Wiki page: antibody Fv against a bacterial endonuclease, single changes step by step

Target, a bacterial endonuclease: MPFHVYILRSESTNRFYIGQTQDLEERLVYHNANYSKSLRNRGPWHLVYKQGYSTRVEAVRRERQIKSWKDRDMIERLVRASR
Starting antibody, heavy and light variable domains, residues counted straight along each chain: VH: EVQLVESGGGLVRPGRSLRLSCTVSGFTSSINNISWVRQAPGKGLEWISFIFYSRSRGTKEYAASVKGRFTISRDDSKNIAYLQMNSLKTEDTAVYYCTRESYIIYRGVVIIFMDVWGQGTTVTVSS VL: DIQMTQSPSSLSASVGDRVTITCRTSQDIFKYLAWYQQKPGKAPKLLIFDASRLQTGVPSRFSGSGSGTVFTLTISSLQPEDFAAYYCQQNYSPKRTFGQGTRLEIK

Backbone model:
Amino acid sequence: MPFHVYILRSESTNRFYIGQTQDLEERLVYHNANYSKSLRNRGPWHLVYKQGYSTRVEAVRRERQIKSWKDRDMIERLVRASR
Amino acid sequence: EVQLVESGGGLVRPGRSLRLSCTVSGFTSSINNISWVRQAPGKGLEWISFIFYSRSRGTKEYAASVKGRFTISRDDSKNIAYLQMNSLKTEDTAVYYCTRESYIIYRGVVIIFMDVWGQGTTVTVSS
Amino acid sequence: DIQMTQSPSSLSASVGDRVTITCRTSQDIFKYLAWYQQKPGKAPKLLIFDASRLQTGVPSRFSGSGSGTVFTLTISSLQPEDFAAYYCQQNYSPKRTFGQGTRLEIK
């Protein structure tokens, strides 16, 4: 399962960030080292959910699905259920 | 295991250039963060630059004291990081250390630290 | 840039003493703080990362605490090999600034 959808929670703002990647470890380090301008100074970012997929198309589809909820409570339920 | 060795230090006159090397040996991950930290005689540690490199991303940062004069780079095929130091000043006299930033991921949290240090190379800038 | 201020700048202590060094930051860095020890003529050595996690091989007499803007390094019973300089460092900002250092000398 080389592709992942992931959800980060900001410790400073308590907001969620949803993304997909082919290299989750690299992406987590990049975000938390404050290299990303879009996430800079809004960290620390904690990984709270991940799901693996065989293809990028599947991962992108899932990412879009989760973003389409626009509903914090649904995201929190997903995160709790994945524990 | 992972070792860092600096080289290229020496005595130079102000206004000249010098290139330091940091050779990395042992295991390396797809994520390699090398920093340069210097220490002037009798003074504390000063972070001066880092280079972050991964398969998909790269970035560099510099301290204000060296920005525009120093350039950090790397050659991944040789596992060497470089610090090109131009327009040297007497204030640049120091021991220069390279260090590796490492990380762990613990319960979804990324923790960053500098766990491996070279022994340093001395740069003296004087008339 | 995030400013890191250590106190005291120097202190003298005896073997067996309990010693505390404080690091204050100009902004919230959460727990992204490390402590280093440096003996004369040697490279720095990591003692503590993530504010309170002990690096492998560091004696348990060293401990770290704090979060946000105030952090402490404590040596519970000072040993002869602990006379050194100590530095805090933040790893929250890309510019990984160090404190000015604390020199610990034998009385």

Everything said here about structure or binding is computed by a structural model, not measured; the effects are likely, but unverified.

Step 1. The change is heavy N33->D in CDR-H1. The D33 variant is set against the reference, here the starting antibody, and its predicted binding to the target is found to be far inferior. In the reference, heavy N33 only grazes target Y35. The model does not settle on a reliable position for D33, so its new contacts cannot be read. A plausible reason is charge: aspartate brings a full negative charge to a spot where N33 has no positively charged target neighbor. N33 stays.

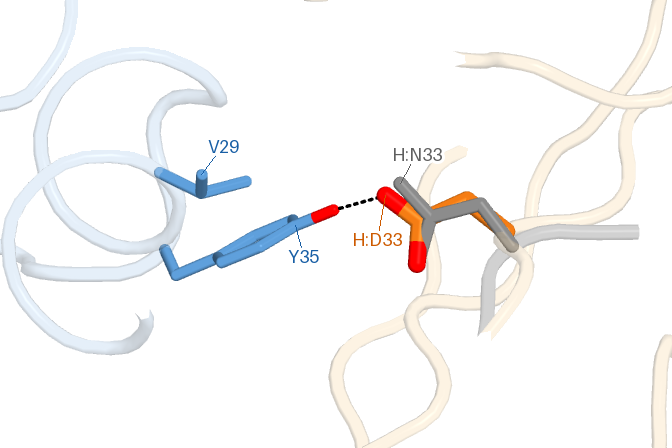
Heavy N33->D with target V29 and Y35; the old side chain is gray, the new one orange and the target's residues blue. Here and below, any dashes link polar atoms that lie close in one sampled model; the text goes by what most predictions agree on, which may be fewer bonds.

Step 2. The change is light F30->I in CDR-L1. Relative to the reference, it seems to leave complex formation with the target unaffected, as far as the model can tell. Light F30 rests against target E11, S12 and P44; the smaller I30 keeps only E11. Light Y32 picks up a hydrogen bond and packing with E11, and the backbone of heavy R107 bonds to target H46. Against that, heavy F50 and F52 leave target Y35, and the backbone of light Y92 gives up its bond to N34. These gains and losses may roughly cancel. F30 is kept.

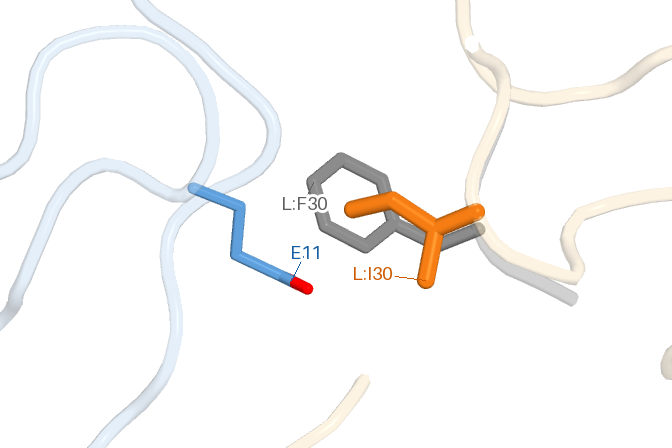
Light F30->I with target E11, the old binder laid onto the new pose.

Step 3. Now, when it comes to heavy F52->W in CDR-H2, predicted binding to the target stays about where it was. Heavy F52 sits against target Y30 and Y35. W52 holds both and adds target E26, while heavy I31 loses its contact with E25. Both side chains are large and aromatic, which probably explains why the exchange costs so little, but the extra size brings no clear benefit either. The reference keeps F52.

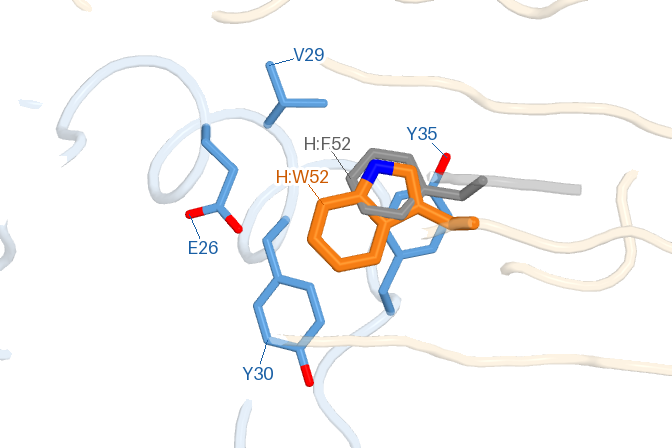
Heavy F52->W with target E26, V29, Y30 and Y35.

Step 4. The change is heavy R57->I in CDR-H2. The I57 variant will, by prediction, keep roughly the affinity of the reference. Heavy R57 packs on target Y30 but has target R27, another positive charge, close by. I57 removes that clash of like charges, still covers Y30 and also touches target E26. The relief seems to be worth little, perhaps because an arginine is flexible enough to live with its neighbor. R57 remains in the reference.

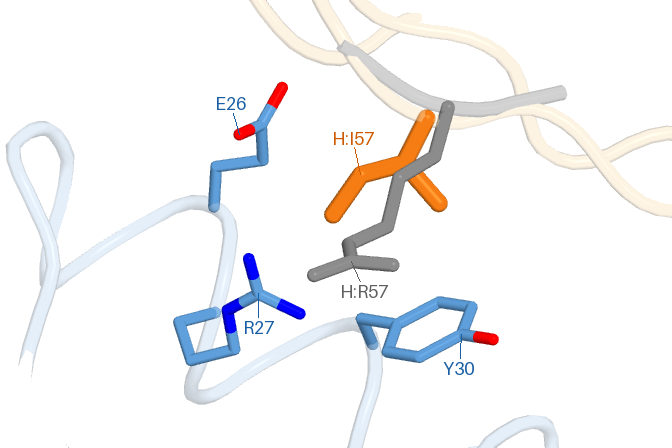
Heavy R57->I with target E26, R27 and Y30.

Step 5. Heavy V110->I, in CDR-H3, renders the binder less potent at binding the target, according to the model. Heavy V110 nestles against target L28, V29 and N32 on a helix. For I110 the model offers no placement it trusts, so there are no new contacts to compare. Isoleucine is just as greasy as valine but one carbon larger, so a likely explanation is that this spot has little room to spare. The reference holds on to V110.

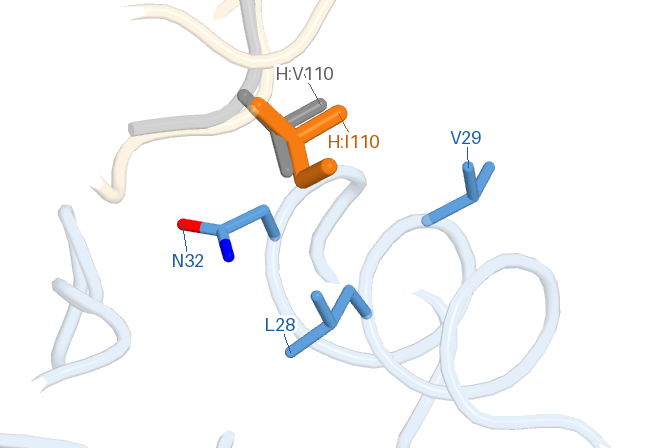
Heavy V110->I with target L28, V29 and N32.

Step 6. The change is heavy Y103->F in CDR-H3. The F103 variant is set against the reference, and its predicted binding to the target is found to be nearly indistinguishable. Heavy Y103 hydrogen-bonds to target E25 and packs on E25 and V29. Phenylalanine has no hydroxyl: the bond disappears, along with the packing on E25, and only V29 is still covered. Heavy I31 leaves E25 as well. The aromatic ring on V29 may therefore matter more here than the polar contact. Y103 stays in place.

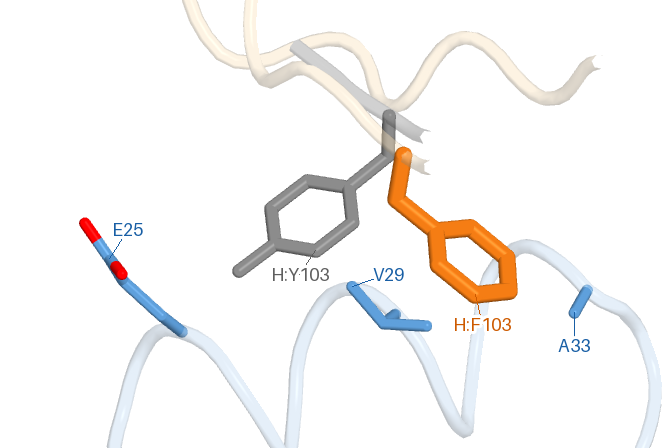
Heavy Y103->F with target E25, V29 and A33.

Step 7. Relative to the reference, heavy S54->T in CDR-H2 seems to leave complex formation with the target much as it was, in the model's estimate. Heavy S54 both hydrogen-bonds to target E26 and packs on it. T54 keeps the packing but not the bond, although threonine also carries a hydroxyl. Elsewhere, light P94 gains a contact with target Y35. One hydrogen bond to E26 is apparently not decisive, perhaps because heavy S56 bonds to the same glutamate in the starting model. S54 is retained.

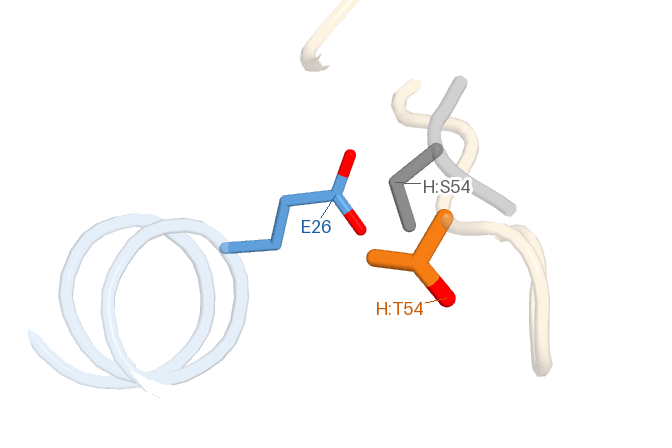
Heavy S54->T with target E26.

Step 8. Now, when it comes to heavy I112->H in CDR-H3, predicted binding to the target hardly moves. Heavy I112 packs on target A33. H112 gives that up and merely brushes target V29, while heavy I31 lets go of E25 and heavy F52 of Y30. On paper this is a string of losses, and the contacts do not explain why the prediction holds level. The reference continues with I112.

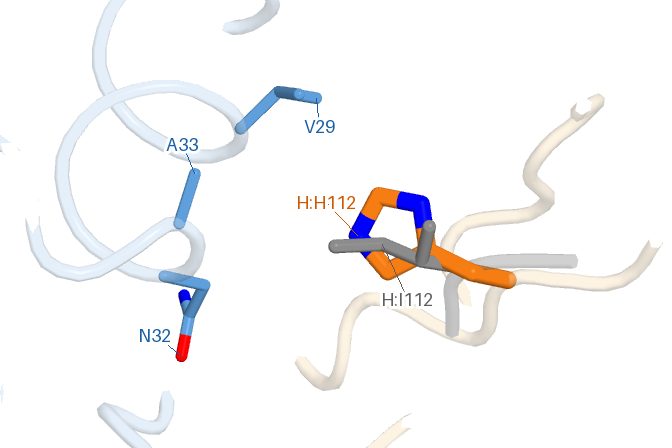
Heavy I112->H with target V29, N32 and A33.

Step 9. The change is heavy R57->L, at the CDR-H2 position already tried with isoleucine. The L57 variant will, by prediction, about keep the affinity of the reference. In place of an arginine that packs on target Y30 with R27's like charge nearby, leucine lies against E26, R27 and Y30. As with I57, the charge conflict is gone and packing is slightly broader, yet the outcome is level. The position seems tolerant of both charged and greasy side chains. R57 is kept.

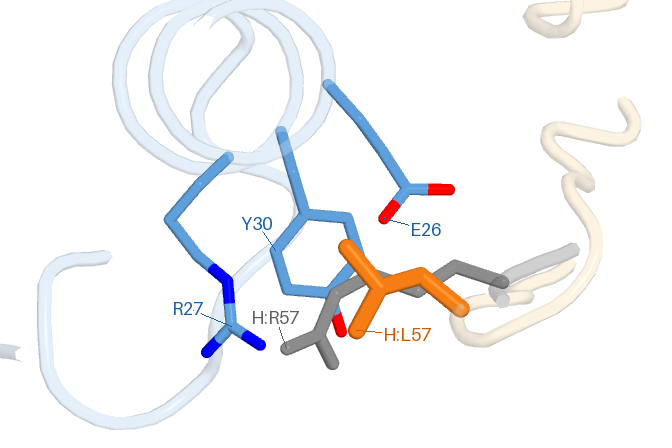
Heavy R57->L with target E26, R27 and Y30.

Step 10. Light P94->R, in CDR-L3, renders the binder neither clearly more nor clearly less potent at binding the target, the model suggests. Light P94 packs on target N34. The much longer R94 keeps N34, reaches target R40 and hydrogen-bonds to the backbone of target N34 and Y35. It also sets its positive charge close to that of R40, and this repulsion may offset the new bonds. P94 stays in the reference.

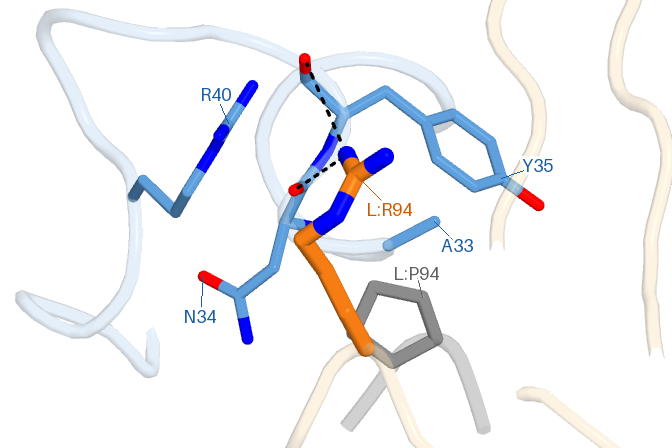
Light P94->R with target A33, N34, Y35 and R40.

Step 11. The change is heavy I112->F, at the CDR-H3 position tried earlier with histidine. The F112 variant is set against the reference, and its predicted binding to the target is found to be superior. Where I112 packs on target A33, F112 covers V29 and N32. Heavy F52 now reaches A33, and light Y32 gains a hydrogen bond and packing with E11. Heavy F50 loses Y35, and light F30 loses S12 and P44. A large aromatic ring probably suits this stretch of helix better than a smaller or more polar side chain. F112 enters the reference.

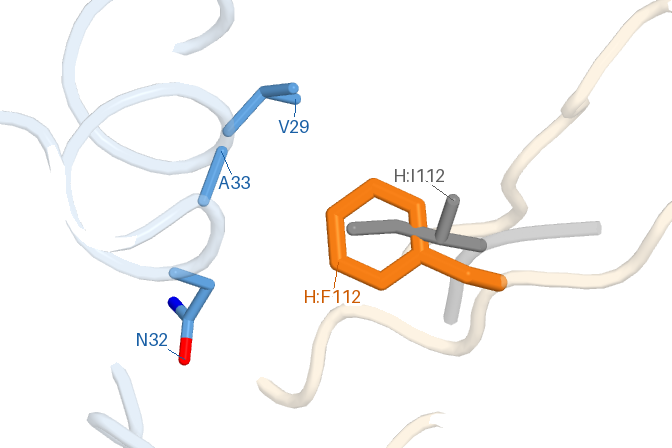
Heavy I112->F with target V29, N32 and A33.

Step 12. Relative to the reference, now carrying F112, heavy G108->K in CDR-H3 seems to disfavor complex formation with the target, by the model's reckoning. The backbone pairing between heavy residue 108 and target L47 survives, heavy T59 gains N34 and heavy F112 gains A33, so the contacts do not account for the drop. One possibility is bulk: glycine has no side chain, whereas lysine must find room for a long, charged one. G108 stays.

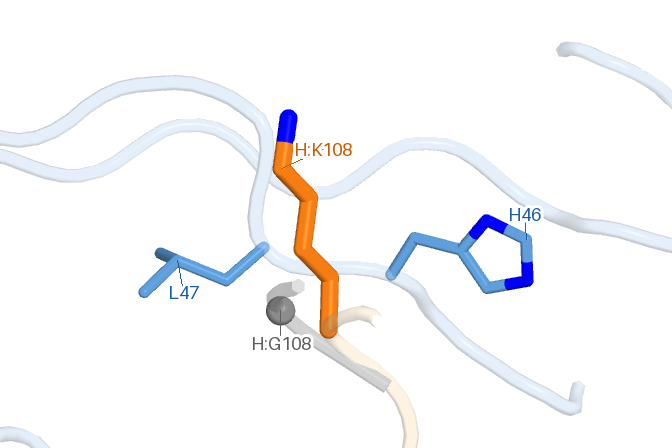
Heavy G108->K with target H46 and L47.

Step 13. Now, when it comes to heavy N33->Q, at the CDR-H1 position first tried with aspartate, predicted binding to the target gets better. Both side chains make only marginal contact, N33 with target V29 and Q33 with target A33, so the contacts offer little explanation. Glutamine is one carbon longer than asparagine and, unlike aspartate, uncharged; staying neutral is probably part of why it is accepted. Q33 joins F112 in the reference.

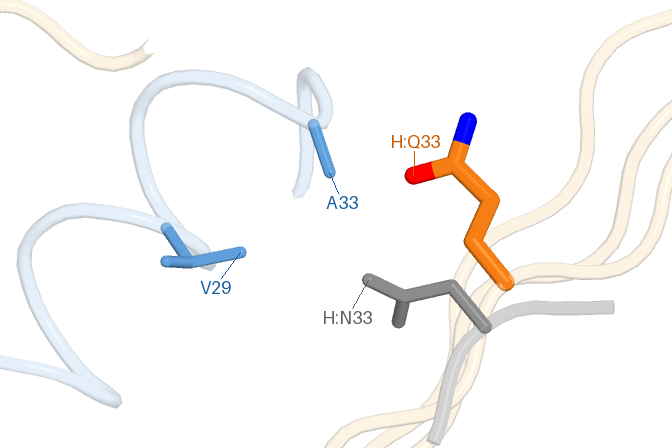
Heavy N33->Q with target V29 and A33.

Step 14. The change is heavy F52->M in CDR-H2. The M52 variant will, by prediction, more or less keep the affinity of the reference. Heavy F52 now packs on target V29, Y30 and A33; M52 retains Y30 and A33 but drops V29, while light P94 gains A33. Methionine is flexible and greasy, which may be enough to stand in for the ring here. F52 remains.

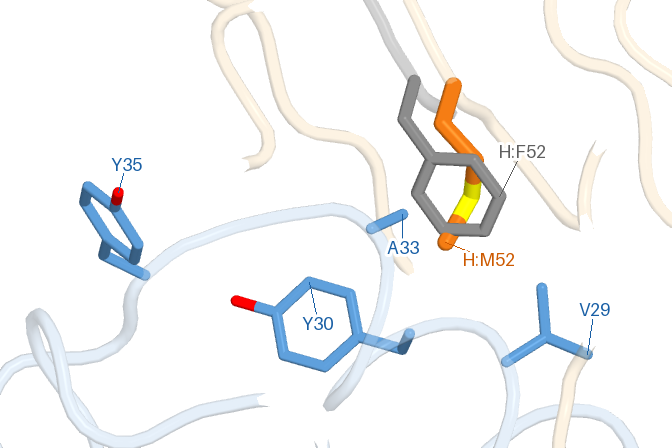
Heavy F52->M with target V29, Y30, A33 and Y35.

Step 15. Light P94->A, at the CDR-L3 position tried before with arginine, renders the binder more potent at binding the target, as the model sees it. A94 still packs on target N34, as P94 does. The visible gains lie on the heavy chain: F50 comes to rest on N34, and the backbone of K60 hydrogen-bonds to N34 and K37. The smaller alanine may let the two surfaces settle closer around N34. A94 is carried forward with F112 and Q33.

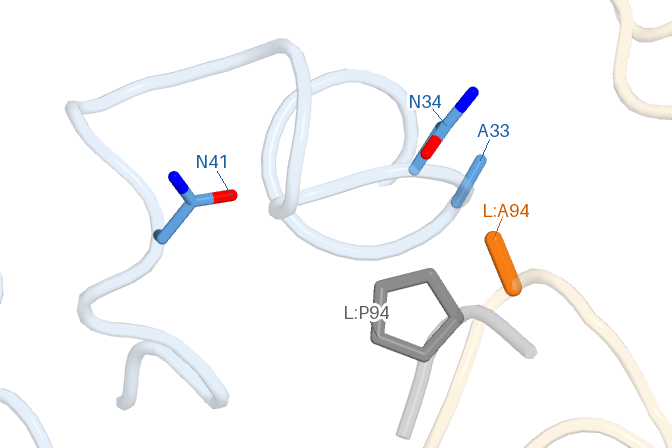
Light P94->A with target A33, N34 and N41.

Step 16. The change is heavy F50->N in CDR-H2. The N50 variant is set against the reference, and its predicted binding to the target is found to be practically indistinguishable. Heavy F50 packs on target N34, while N50 makes no lasting contact. The backbone bond from heavy K60 to target K37, the salt bridge between heavy E61 and K37, and the packing of light A94 on N34 all go too. The contacts would suggest a cost, and they do not explain its absence. F50 is kept.

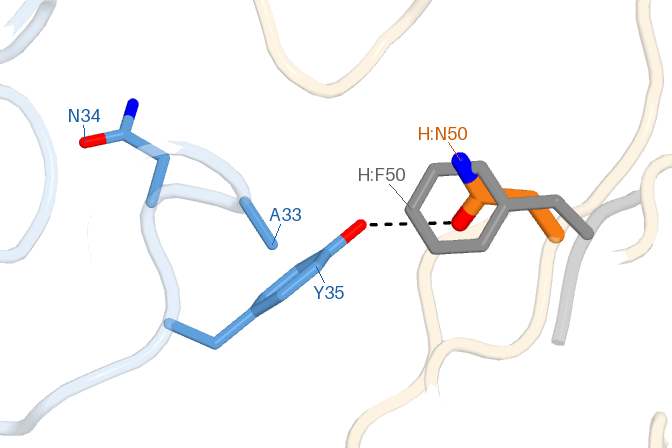
Heavy F50->N with target A33, N34 and Y35.

Step 17. Relative to the reference, light Y32->R in CDR-L1 seems to disfavor complex formation with the target, again as a prediction. Light Y32 hydrogen-bonds to target E11 and H46 and packs on E11 and P44; R32 keeps only P44. On the heavy chain, Q33 gains a hydrogen bond to Y35, and F50 and F52 move onto Y35, but F50 leaves N34, F52 leaves A33 and T59 leaves Y30. Losing the tyrosine's polar and aromatic contacts together is the likeliest cause. Y32 stays.

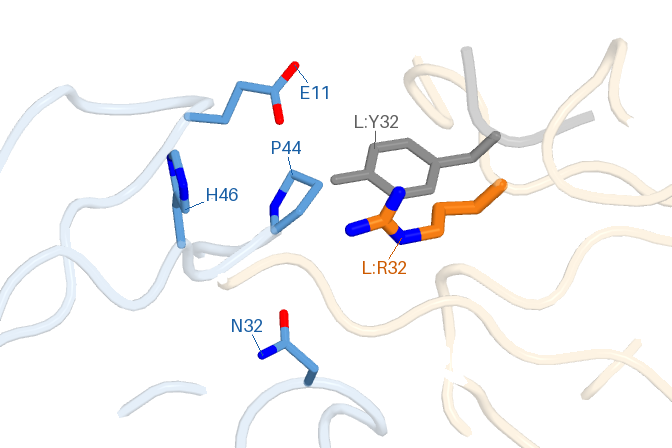
Light Y32->R with target E11, N32, P44 and H46.

The best design overall is the reference left by step 15: the starting antibody with heavy N33->Q, heavy I112->F and light P94->A. Its binding is predicted to be far better than that of the start.

Final design: VH: EVQLVESGGGLVRPGRSLRLSCTVSGFTSSINQISWVRQAPGKGLEWISFIFYSRSRGTKEYAASVKGRFTISRDDSKNIAYLQMNSLKTEDTAVYYCTRESYIIYRGVVIFFMDVWGQGTTVTVSS VL: DIQMTQSPSSLSASVGDRVTITCRTSQDIFKYLAWYQQKPGKAPKLLIFDASRLQTGVPSRFSGSGSGTVFTLTISSLQPEDFAAYYCQQNYSAKRTFGQGTRLEIK

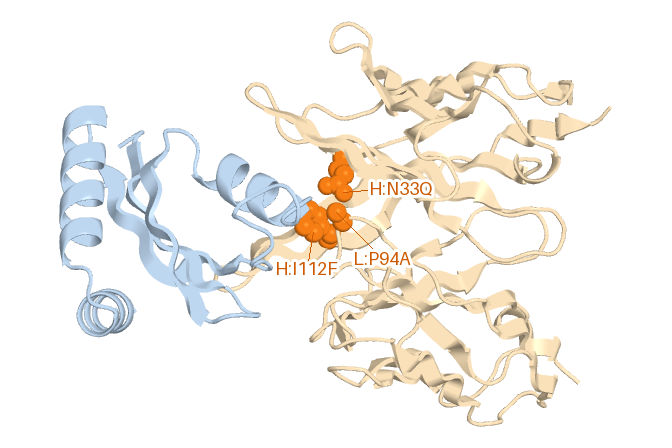
The whole final complex, target pale blue and binder pale orange, with the side chains that differ from the start as orange spheres.

What this target wants, as far as the predictions go, is a close, mostly greasy fit along the helix from E25 to A33, with polar contacts around it. The center belongs to CDR-H3. Heavy 112 favors a large aromatic: phenylalanine on V29, N32 and A33 does better than isoleucine or histidine. Heavy 110 favors valine, and even one more carbon is costly. Heavy 108 favors glycine, judging by lysine alone, beside the backbone pairing with L47. At heavy 103 an aromatic ring on V29 suffices, with or without the hydroxyl that reaches E25.

CDR-H2 is more forgiving. Heavy 52 accepts phenylalanine, tryptophan or methionine over Y30, so it calls for something large and greasy. Heavy 57 takes arginine, isoleucine or leucine, and heavy 54 serine or threonine beside E26. Heavy 50 does not clearly need its phenylalanine. In CDR-H1, heavy 33 favors a neutral glutamine, and a negative charge there is the change to avoid most, though the contacts do not show why glutamine helps.

On the light chain, tyrosine at 32 is worth protecting for its reach to E11, H46 and P44; arginine is a poor substitute. Position 94, next to N34, favors a small alanine, while arginine brings bonds but also a like charge near R40. Position 30 tolerates isoleucine in place of phenylalanine. Overall, the predictions favor filling the helix surface with well-sized greasy side chains, keeping tight spots small, and not counting on any single added contact to improve binding.